The target is an ABM domain-containing protein.

Target sequence: MTADSRPVNVPSPAVTFINIFEISAEHLDAFIAQWEQRAALMSTKSGFIDSRLHRARSTETRFQLVNVSHWESREAWEAATADPEFGRRTRAAQDGPQTQITSSPGLYDVAVEFPAAAAEPEAAHGNQELQGQ

Starting minibinder sequence: SSSAEIAARDYVQLEALKFELFERLDRAAAEVMAGRATEEDYDKVYVAAFKEFRHRARDSPVSSNDQLKLGQQLYDHYEERLARIRAR

Backbone model:
């Protein structure tokens, strides 16, 4: 048994990557365009599942952008972000005209999941009238 | 205060790791300059170094912004050496 704390041959679990941005509303469109360039690169990487950038509905919301993305493993995420081109694009975003962008990235596991409750079998309505297209 | 002291100590540790990784990059770049390795070999050394940095940093109490800045310094070092390789 090695001193390695991780058991041998255990597959790495899927992870959720979340990044939370504090940024003024006036700079949102430019930042989103820059973010799209990085996301396009990430979407080509092994182990990438999907990514969404969420935009606040109100300019008074403190965190104007929230990215939620999914990766097959932590190792896949680490490998993808290690691409020098990702470093290049990240560096370019930091040199943008906005002077105050705060990001709060992190990796997360699902702690609790609540899918929608299924309709009870006796209460279910198998209405077929819209199906006749 | 105890949390602030731990974060400052862990920052010094991440910075020390960064400098060790700089030396790893310098050795890999020297192999390319000597004709014993390729730019692709150098890129693989960078990828491994950055993955190691990310892995250590994720367990650290150092702020996300400080981790980002240290990671950018690792990239800047890689790019500076790559520019020297290509200028030959």
């Amino acid at each position: 048994m090695t001193a390695d704390s991780r058991p041998v041959n255990v597959p790495s679990p899927a992870v959720t990557f979340i990044n939370i941005f504090e940024i003024s509303a006036e700079h949102l469109d430019a930042f989103i365009a820059q973010w799209e360039q990085r996301a396009a690169l990430m979407s080509t990487k092994s182990g990438f599942i999907d990514s969404r950038l969420h935009r606040a509905r109100s300019t008074e919301t403190r965190f104007q952008l929230v990215n939620v993305s999914h990766w097959e493993s932590r190792e896949a995420w680490e490998a993808a972000t290690a691409d020098p081109e990702f470093g290049r694009r990240t560096r370019a975003a930091q040199d943008g005209p906005q002077t105050q962008i705060t990001s709060s990235p992190g990796l997360y596991d699902v702690a609790v999941e609540f899918p929608a409750a299924a309709a009870e079998p006796e209460a279910a309505h198998g209405n077929q009238e819209l199906q006749g297209q | 205060s105890s949390s602030a002291e731990i974060a400052a100590r862990d920052y010094v540790q991440l910075e020390a790791l960064k400098f060790e990784l700089f030396e790893r990059l310098d050795r890999a770049a020297a192999e390319v300059m000597a004709g014993r390795a390729t730019e692709e070999d150098y890129d693989k050394v960078y990828v491994a170094a950055f993955k190691e940095f990310r892995h250590r940093a994720r367990d650290s109490p150092v702020s996300s912004n400080d981790q980002l800045k240290l990671g950018q310094q690792l990239y800047d070092h890689y790019e500076e050496r790559l520019a020297r390789i290509r200028a030959r």

All structures here are predicted, and the effect of each edit is inferred from how a model scores the interface, not from measurement.

Arg54→Lys/Tyr75→Leu lowers computed binding relative to the starting design. Originally, binder Arg54 lies against target Trp77 and hydrogen-bonds to Thr81, while binder Tyr75 covers target Pro84, Gly87 and Arg88. The mutant cannot be placed reliably on the target, perhaps because both replacements give up a broad, flat group.

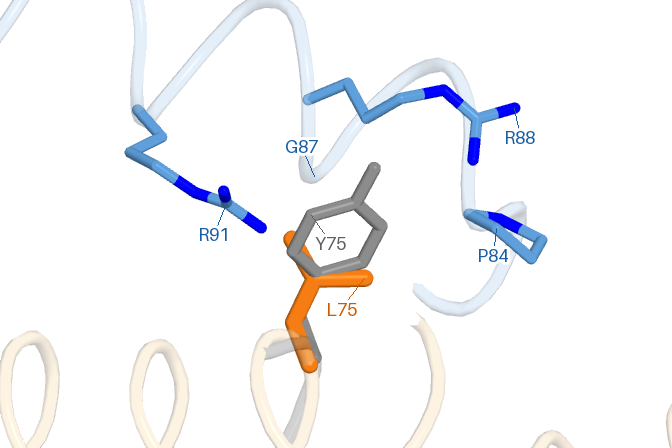
Tyr75→Leu near target Pro84, Gly87, Arg88 and Arg91, with the old side chain gray, the new one orange and target residues blue. Dashes in these pictures mark polar contacts in a single prediction; only those that persist from model to model count as bonds in the text.

Asp76→Tyr/Glu79→Asn is predicted to be harmful. The two acids on the binder's third helix form salt bridges with target Arg91 and Arg88, respectively. Neutral replacements cannot keep those charge pairs, which may be why no convincing complex emerges.

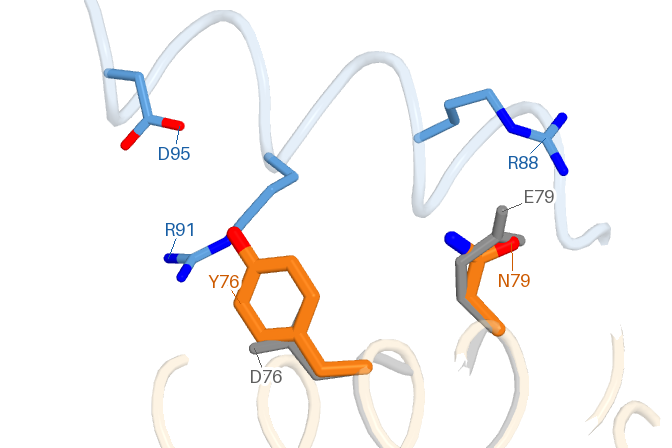
Asp76→Tyr/Glu79→Asn overlaid on the earlier pose, with target Arg88, Arg91 and Asp95.

With Arg54→Glu/Tyr75→Trp, predicted binding is weaker. The binder's charge reverses beside target Trp77 and Thr81, and a larger ring must fit where tyrosine meets target Gly87. Either could be costly, but the mutant's contacts are too uncertain to tell.

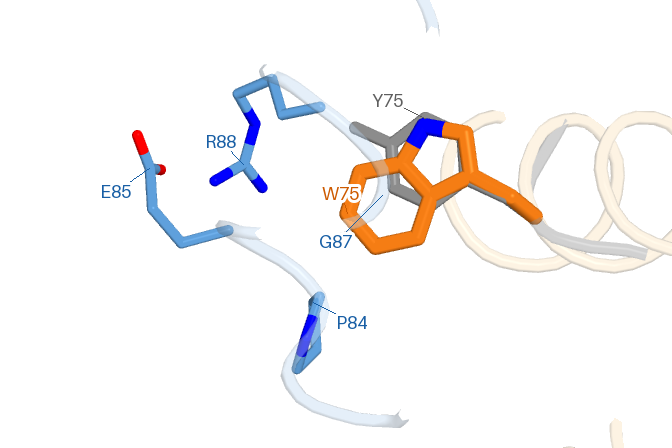
Tyr75→Trp overlaid on the earlier pose, with target Pro84, Gly87 and Arg88.

The calculation disfavors Tyr46→Val/Asn65→Ser. Binder Tyr46 rests on target Pro84, whereas binder Asn65 only grazes target Thr102 and Ser103. Aromatic rings stack well on proline and valine may fall short of it, though no dependable structure confirms this.

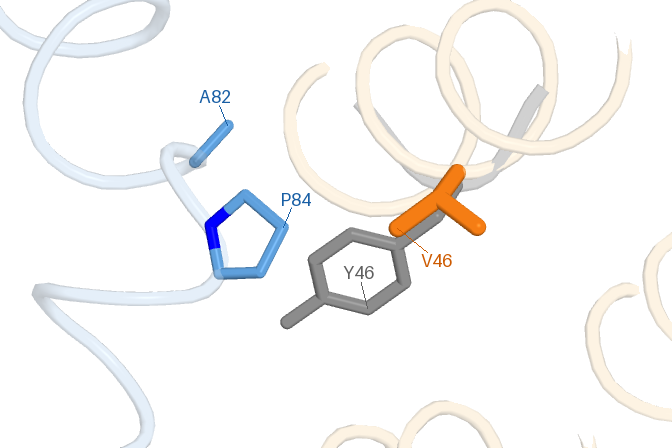
Tyr46→Val overlaid on the earlier pose, with target Ala82 and Pro84.

Tyr46→Leu/Tyr75→Thr is inferior to the start by the score. It removes two of the three binder tyrosines around target Pro84, and the binding position becomes unclear. The smaller side chains plausibly leave the proline less well enclosed.

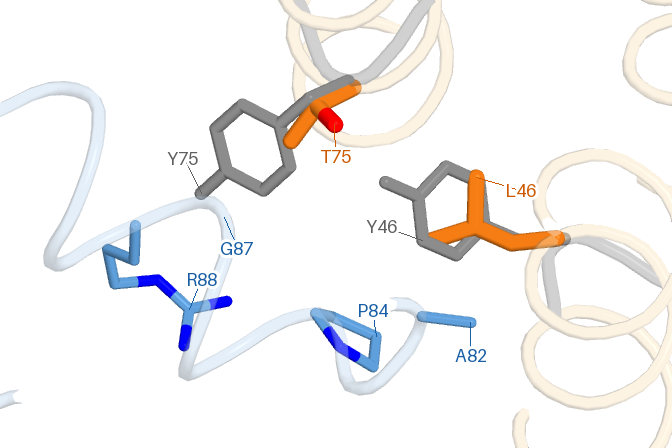
Tyr46→Leu/Tyr75→Thr overlaid on the earlier pose, with target Ala82, Pro84, Gly87 and Arg88.

Computed binding goes down with Tyr46→Met/Arg58→Lys. Binder Arg58 lies against target Arg74 despite their like charges. Lysine would keep that repulsion, while methionine takes a ring away from target Pro84. Neither new side chain can be located with confidence.

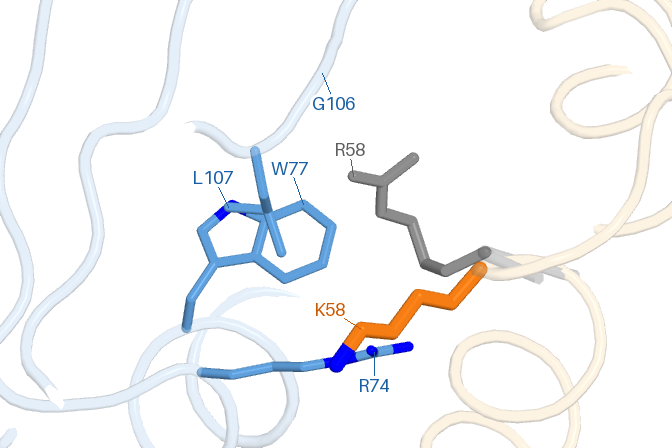
Arg58→Lys overlaid on the earlier pose, with target Arg74, Trp77 and Leu107.

Tyr46→Trp/Arg54→Leu weakens predicted binding. Tryptophan offers target Pro84 a bulkier ring, and leucine cannot make arginine's hydrogen bond to target Thr81. With no trustworthy model of the complex, the loss cannot be assigned to either edit.

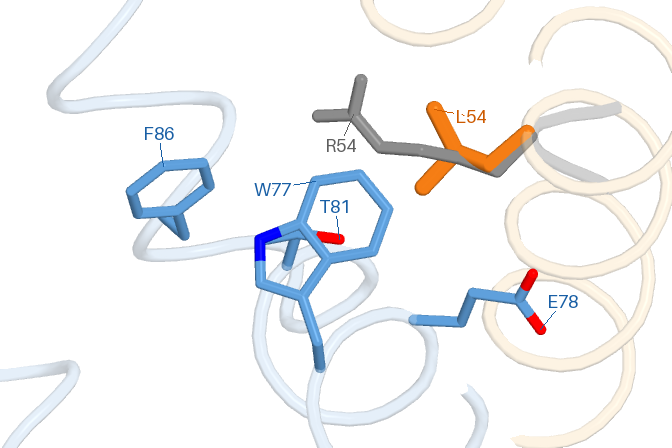
Arg54→Leu overlaid on the earlier pose, with target Trp77, Glu78 and Thr81.

His55→Tyr/Asn65→Leu is disfavored by the calculation. Binder His55 has a backbone hydrogen bond with target Arg74, and binder Asn65 sits near target Thr102 and Ser103. Tyrosine may be too large, or leucine too nonpolar for that strand, but the new contacts are unresolved.

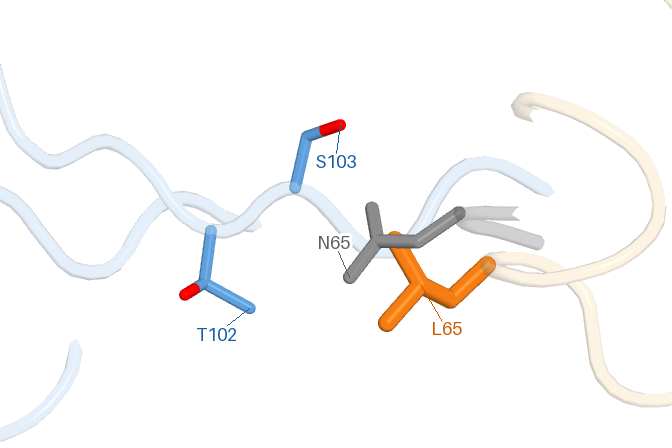
Asn65→Leu beside target Thr102 and Ser103.

For Phe50→Ile/Leu68→Gln, computed binding falls. Binder Phe50 sits against target Ala82, and binder Leu68 brushes target Thr90 and Gln94. The mutant has no well-defined placement, and these modest contacts do not explain why.

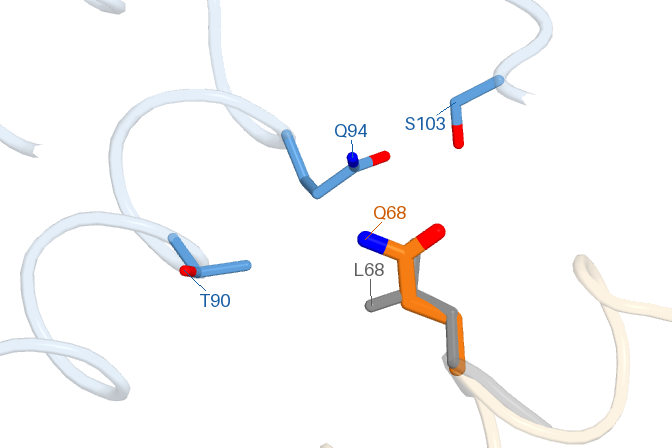
Leu68→Gln overlaid on the earlier pose, with target Thr90, Gln94 and Ser103.

His55→Arg/Tyr75→Leu is predicted to be harmful, so the start remains the best design so far. Arginine would bring positive charge near target Arg74, and leucine would cover less of target Pro84, Gly87 and Arg88. Both are only possible causes, since the docking is unreliable.

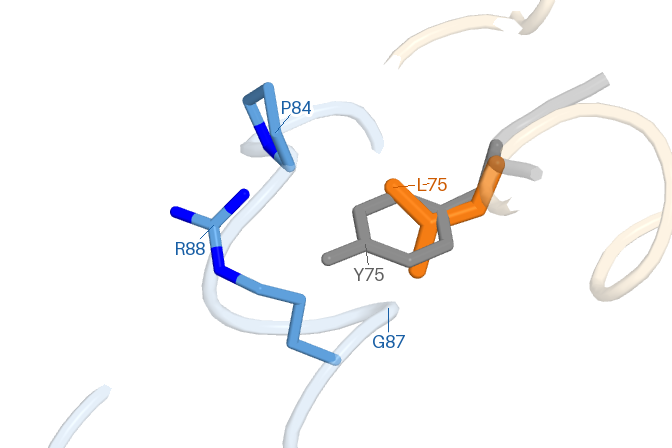
Tyr75→Leu beside target Pro84, Gly87 and Arg88.

Ser64→Gly/Gln72→Leu makes predicted binding far stronger. Where binder Gln72 only skims target Thr90, Arg91 and Gln94, leucine settles against all three, probably using the nonpolar portions of these polar side chains. Glycine, meanwhile, loosens serine's contact with target Pro105. The contacts point toward leucine, but neither edit is tested alone. Both are carried forward in the best design so far.

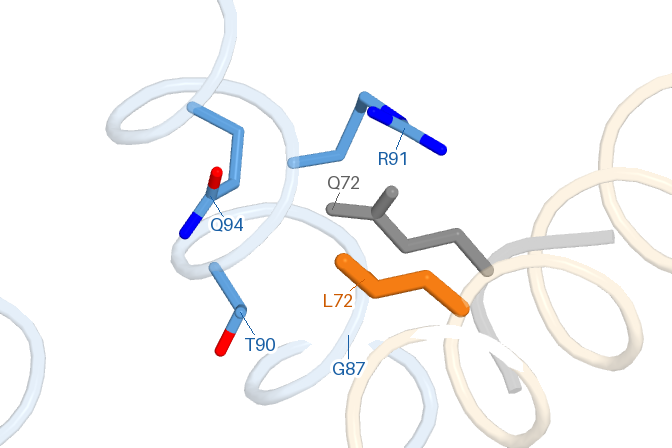
Gln72→Leu among target Gly87, Thr90, Arg91 and Gln94.

Adding Phe50→Met/Arg54→Ile sends computed binding sharply up. Beforehand, binder Phe50 touches target Thr81 and Ala82, while binder Arg54 lies along target Trp77 and Glu78 and hydrogen-bonds to Thr81. Methionine keeps the contact with target Ala82, and isoleucine fits against target Trp77, Thr81 and Ala82. Neighboring binder His55 also gains hydrogen bonds to target Arg74 and Glu78.

Compact nonpolar packing may seat the second helix well enough to outweigh arginine's lost hydrogen bond. Hydrophobicity is no guarantee, however: the earlier mutant with binder Leu54 loses ground, so shape or the accompanying edits probably matter. Both edits join the best design so far.

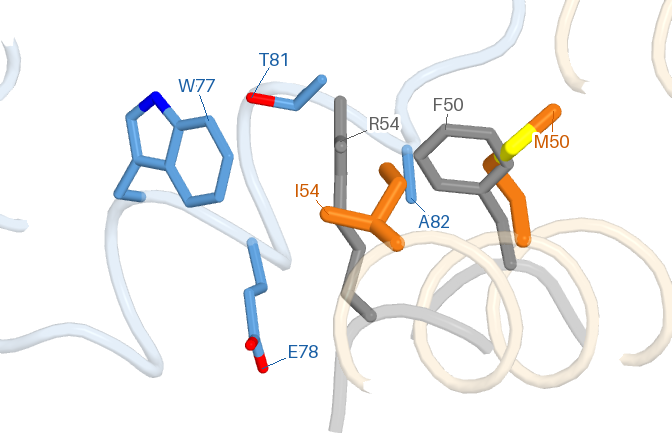
Phe50→Met/Arg54→Ile beside target Trp77, Glu78, Thr81 and Ala82.

His55→Asp/Asp59→Gln is far inferior to that design by the score. Binder His55 links target Arg74 and Glu78, and binder Asp59 forms a salt bridge with the same arginine. The mutant finds no clear position on the target. Its new aspartate may be repelled by target Glu78, and glutamine lacks the charge for the bridge.

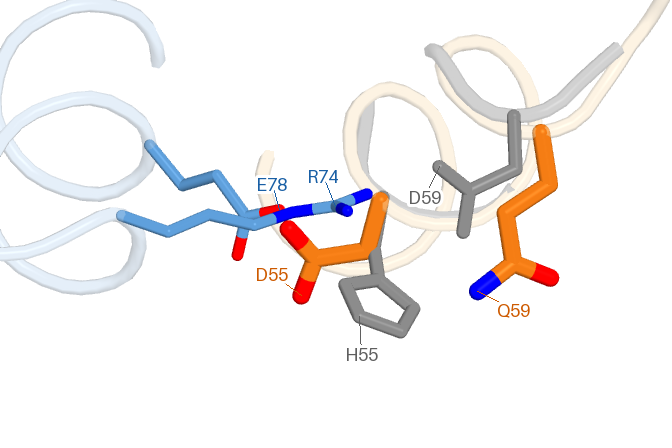
His55→Asp/Asp59→Gln overlaid on the earlier pose, with target Arg74 and Glu78.

Met50→Ala/Glu79→Asp leaves computed binding about the same and is not carried forward. Alanine still reaches target Ala82, and in this background neither acid at binder position 79 holds a lasting contact. Binder Val47 and Tyr75 gain packing against target Pro84, which might offset the smaller side chain at 50.

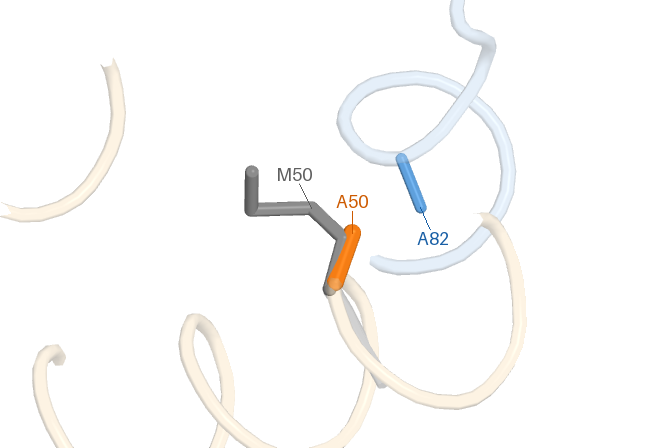
Met50→Ala beside target Ala82.

The calculation strongly disfavors His55→Tyr/Asp76→Pro. The edits replace the histidine bonded to target Arg74 and Glu78 and remove the salt bridge to target Arg91. Proline may also distort the binder's third helix, although the modelled complex is too doubtful to separate these effects.

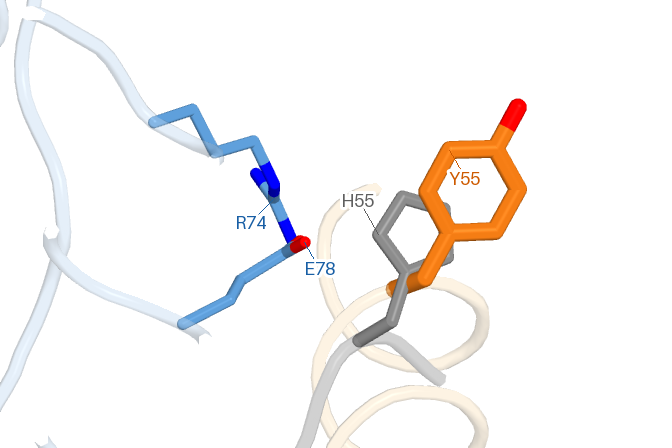
His55→Tyr beside target Arg74 and Glu78.

Predicted binding is weaker with Val47→Leu/His55→Lys. Leucine makes fuller contact with target Ala82 than valine does. Lysine keeps the backbone hydrogen bond with target Arg74 and still touches Glu78, but loses histidine's other hydrogen bonds to both. Binder Arg58 also comes away from target Arg74, while binder Tyr75 gains contact with target Pro84. The lost interactions seem to outweigh the added packing.

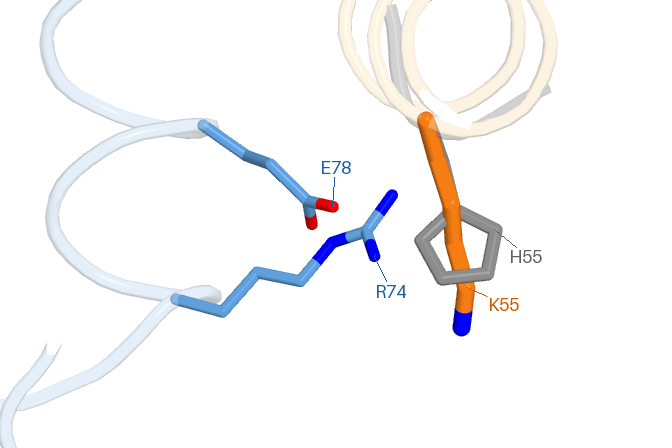
His55→Lys beside target Arg74 and Glu78.

Asp59→Gly/Tyr78→Asn is predicted to be very harmful. It takes away both the salt bridge to target Arg74 and a ring resting on target Pro84, and no reliable complex results. Glycine could additionally loosen the binder's second helix.

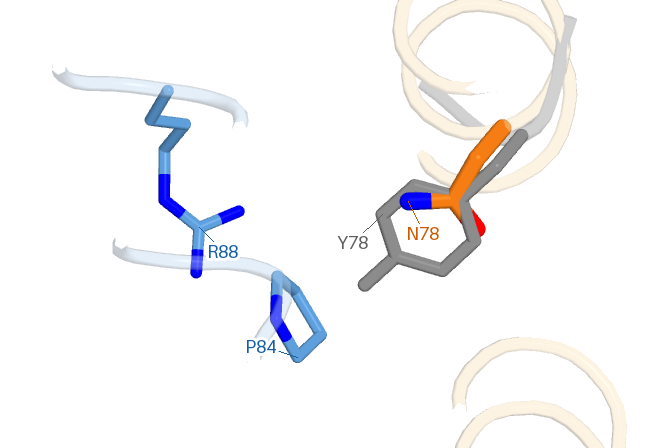
Tyr78→Asn overlaid on the earlier pose, with target Pro84 and Arg88.

With His55→Tyr/Tyr78→Glu, computed binding drops steeply. Tyrosine probably cannot match histidine's geometry between target Arg74 and Glu78, and glutamate offers target Pro84 no aromatic face. The mutant's placement is uncertain, so either edit or both may be responsible.

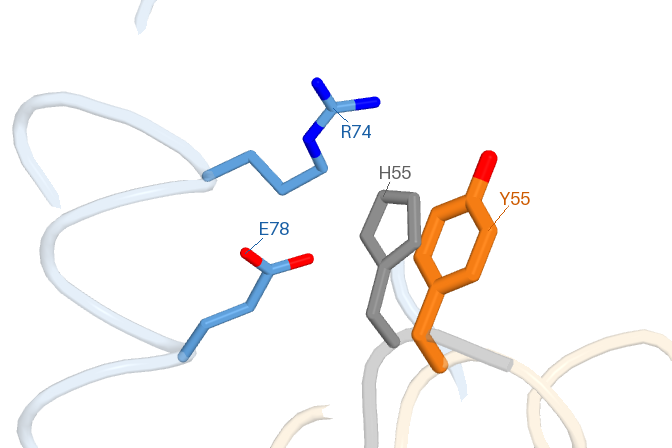
His55→Tyr with target Arg74 and Glu78.

The best design overall carries Phe50→Met/Arg54→Ile/Ser64→Gly/Gln72→Leu. Its predicted binding is far stronger than that of the start, and its interface is modelled with confidence.

Its sequence: SSSAEIAARDYVQLEALKFELFERLDRAAAEVMAGRATEEDYDKVYVAAMKEFIHRARDSPVSGNDQLKLGLQLYDHYEERLARIRAR

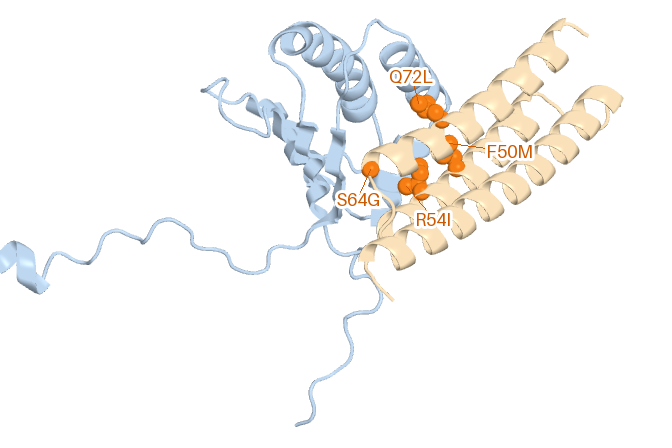
The whole complex, with the target pale blue, the binder pale orange and the side chains that differ from the start as orange spheres.

Against this target, the predictions favor two nonpolar contacts: isoleucine at binder position 54 against target Trp77, Thr81 and Ala82, and leucine at binder position 72 against target Thr90, Arg91 and Gln94. These arrive with binder Met50 and Gly64, respectively, so their individual shares are unknown, though position 50 appears to tolerate alanine. The favored design also keeps binder Tyr46 and Tyr78 on target Pro84, and binder Tyr75 across target Gly87, Arg88 and Arg91.

Around this packing, the predictions favor matched polar partners. Binder His55 hydrogen-bonds to target Arg74 and Glu78, while binder Lys51, Asp59 and Asp76 pair with target Glu75, Arg74 and Arg91, respectively. Binder Arg58 bonds to the target backbone at Pro105, and binder Asn65 does so at Ile101 and Ser103. Binder position 79 seems less important. Although all the evidence comes from paired edits, the predictions argue against replacing the binder's His55, exchanging its three interface tyrosines, or removing its negative charges at 59 and 76.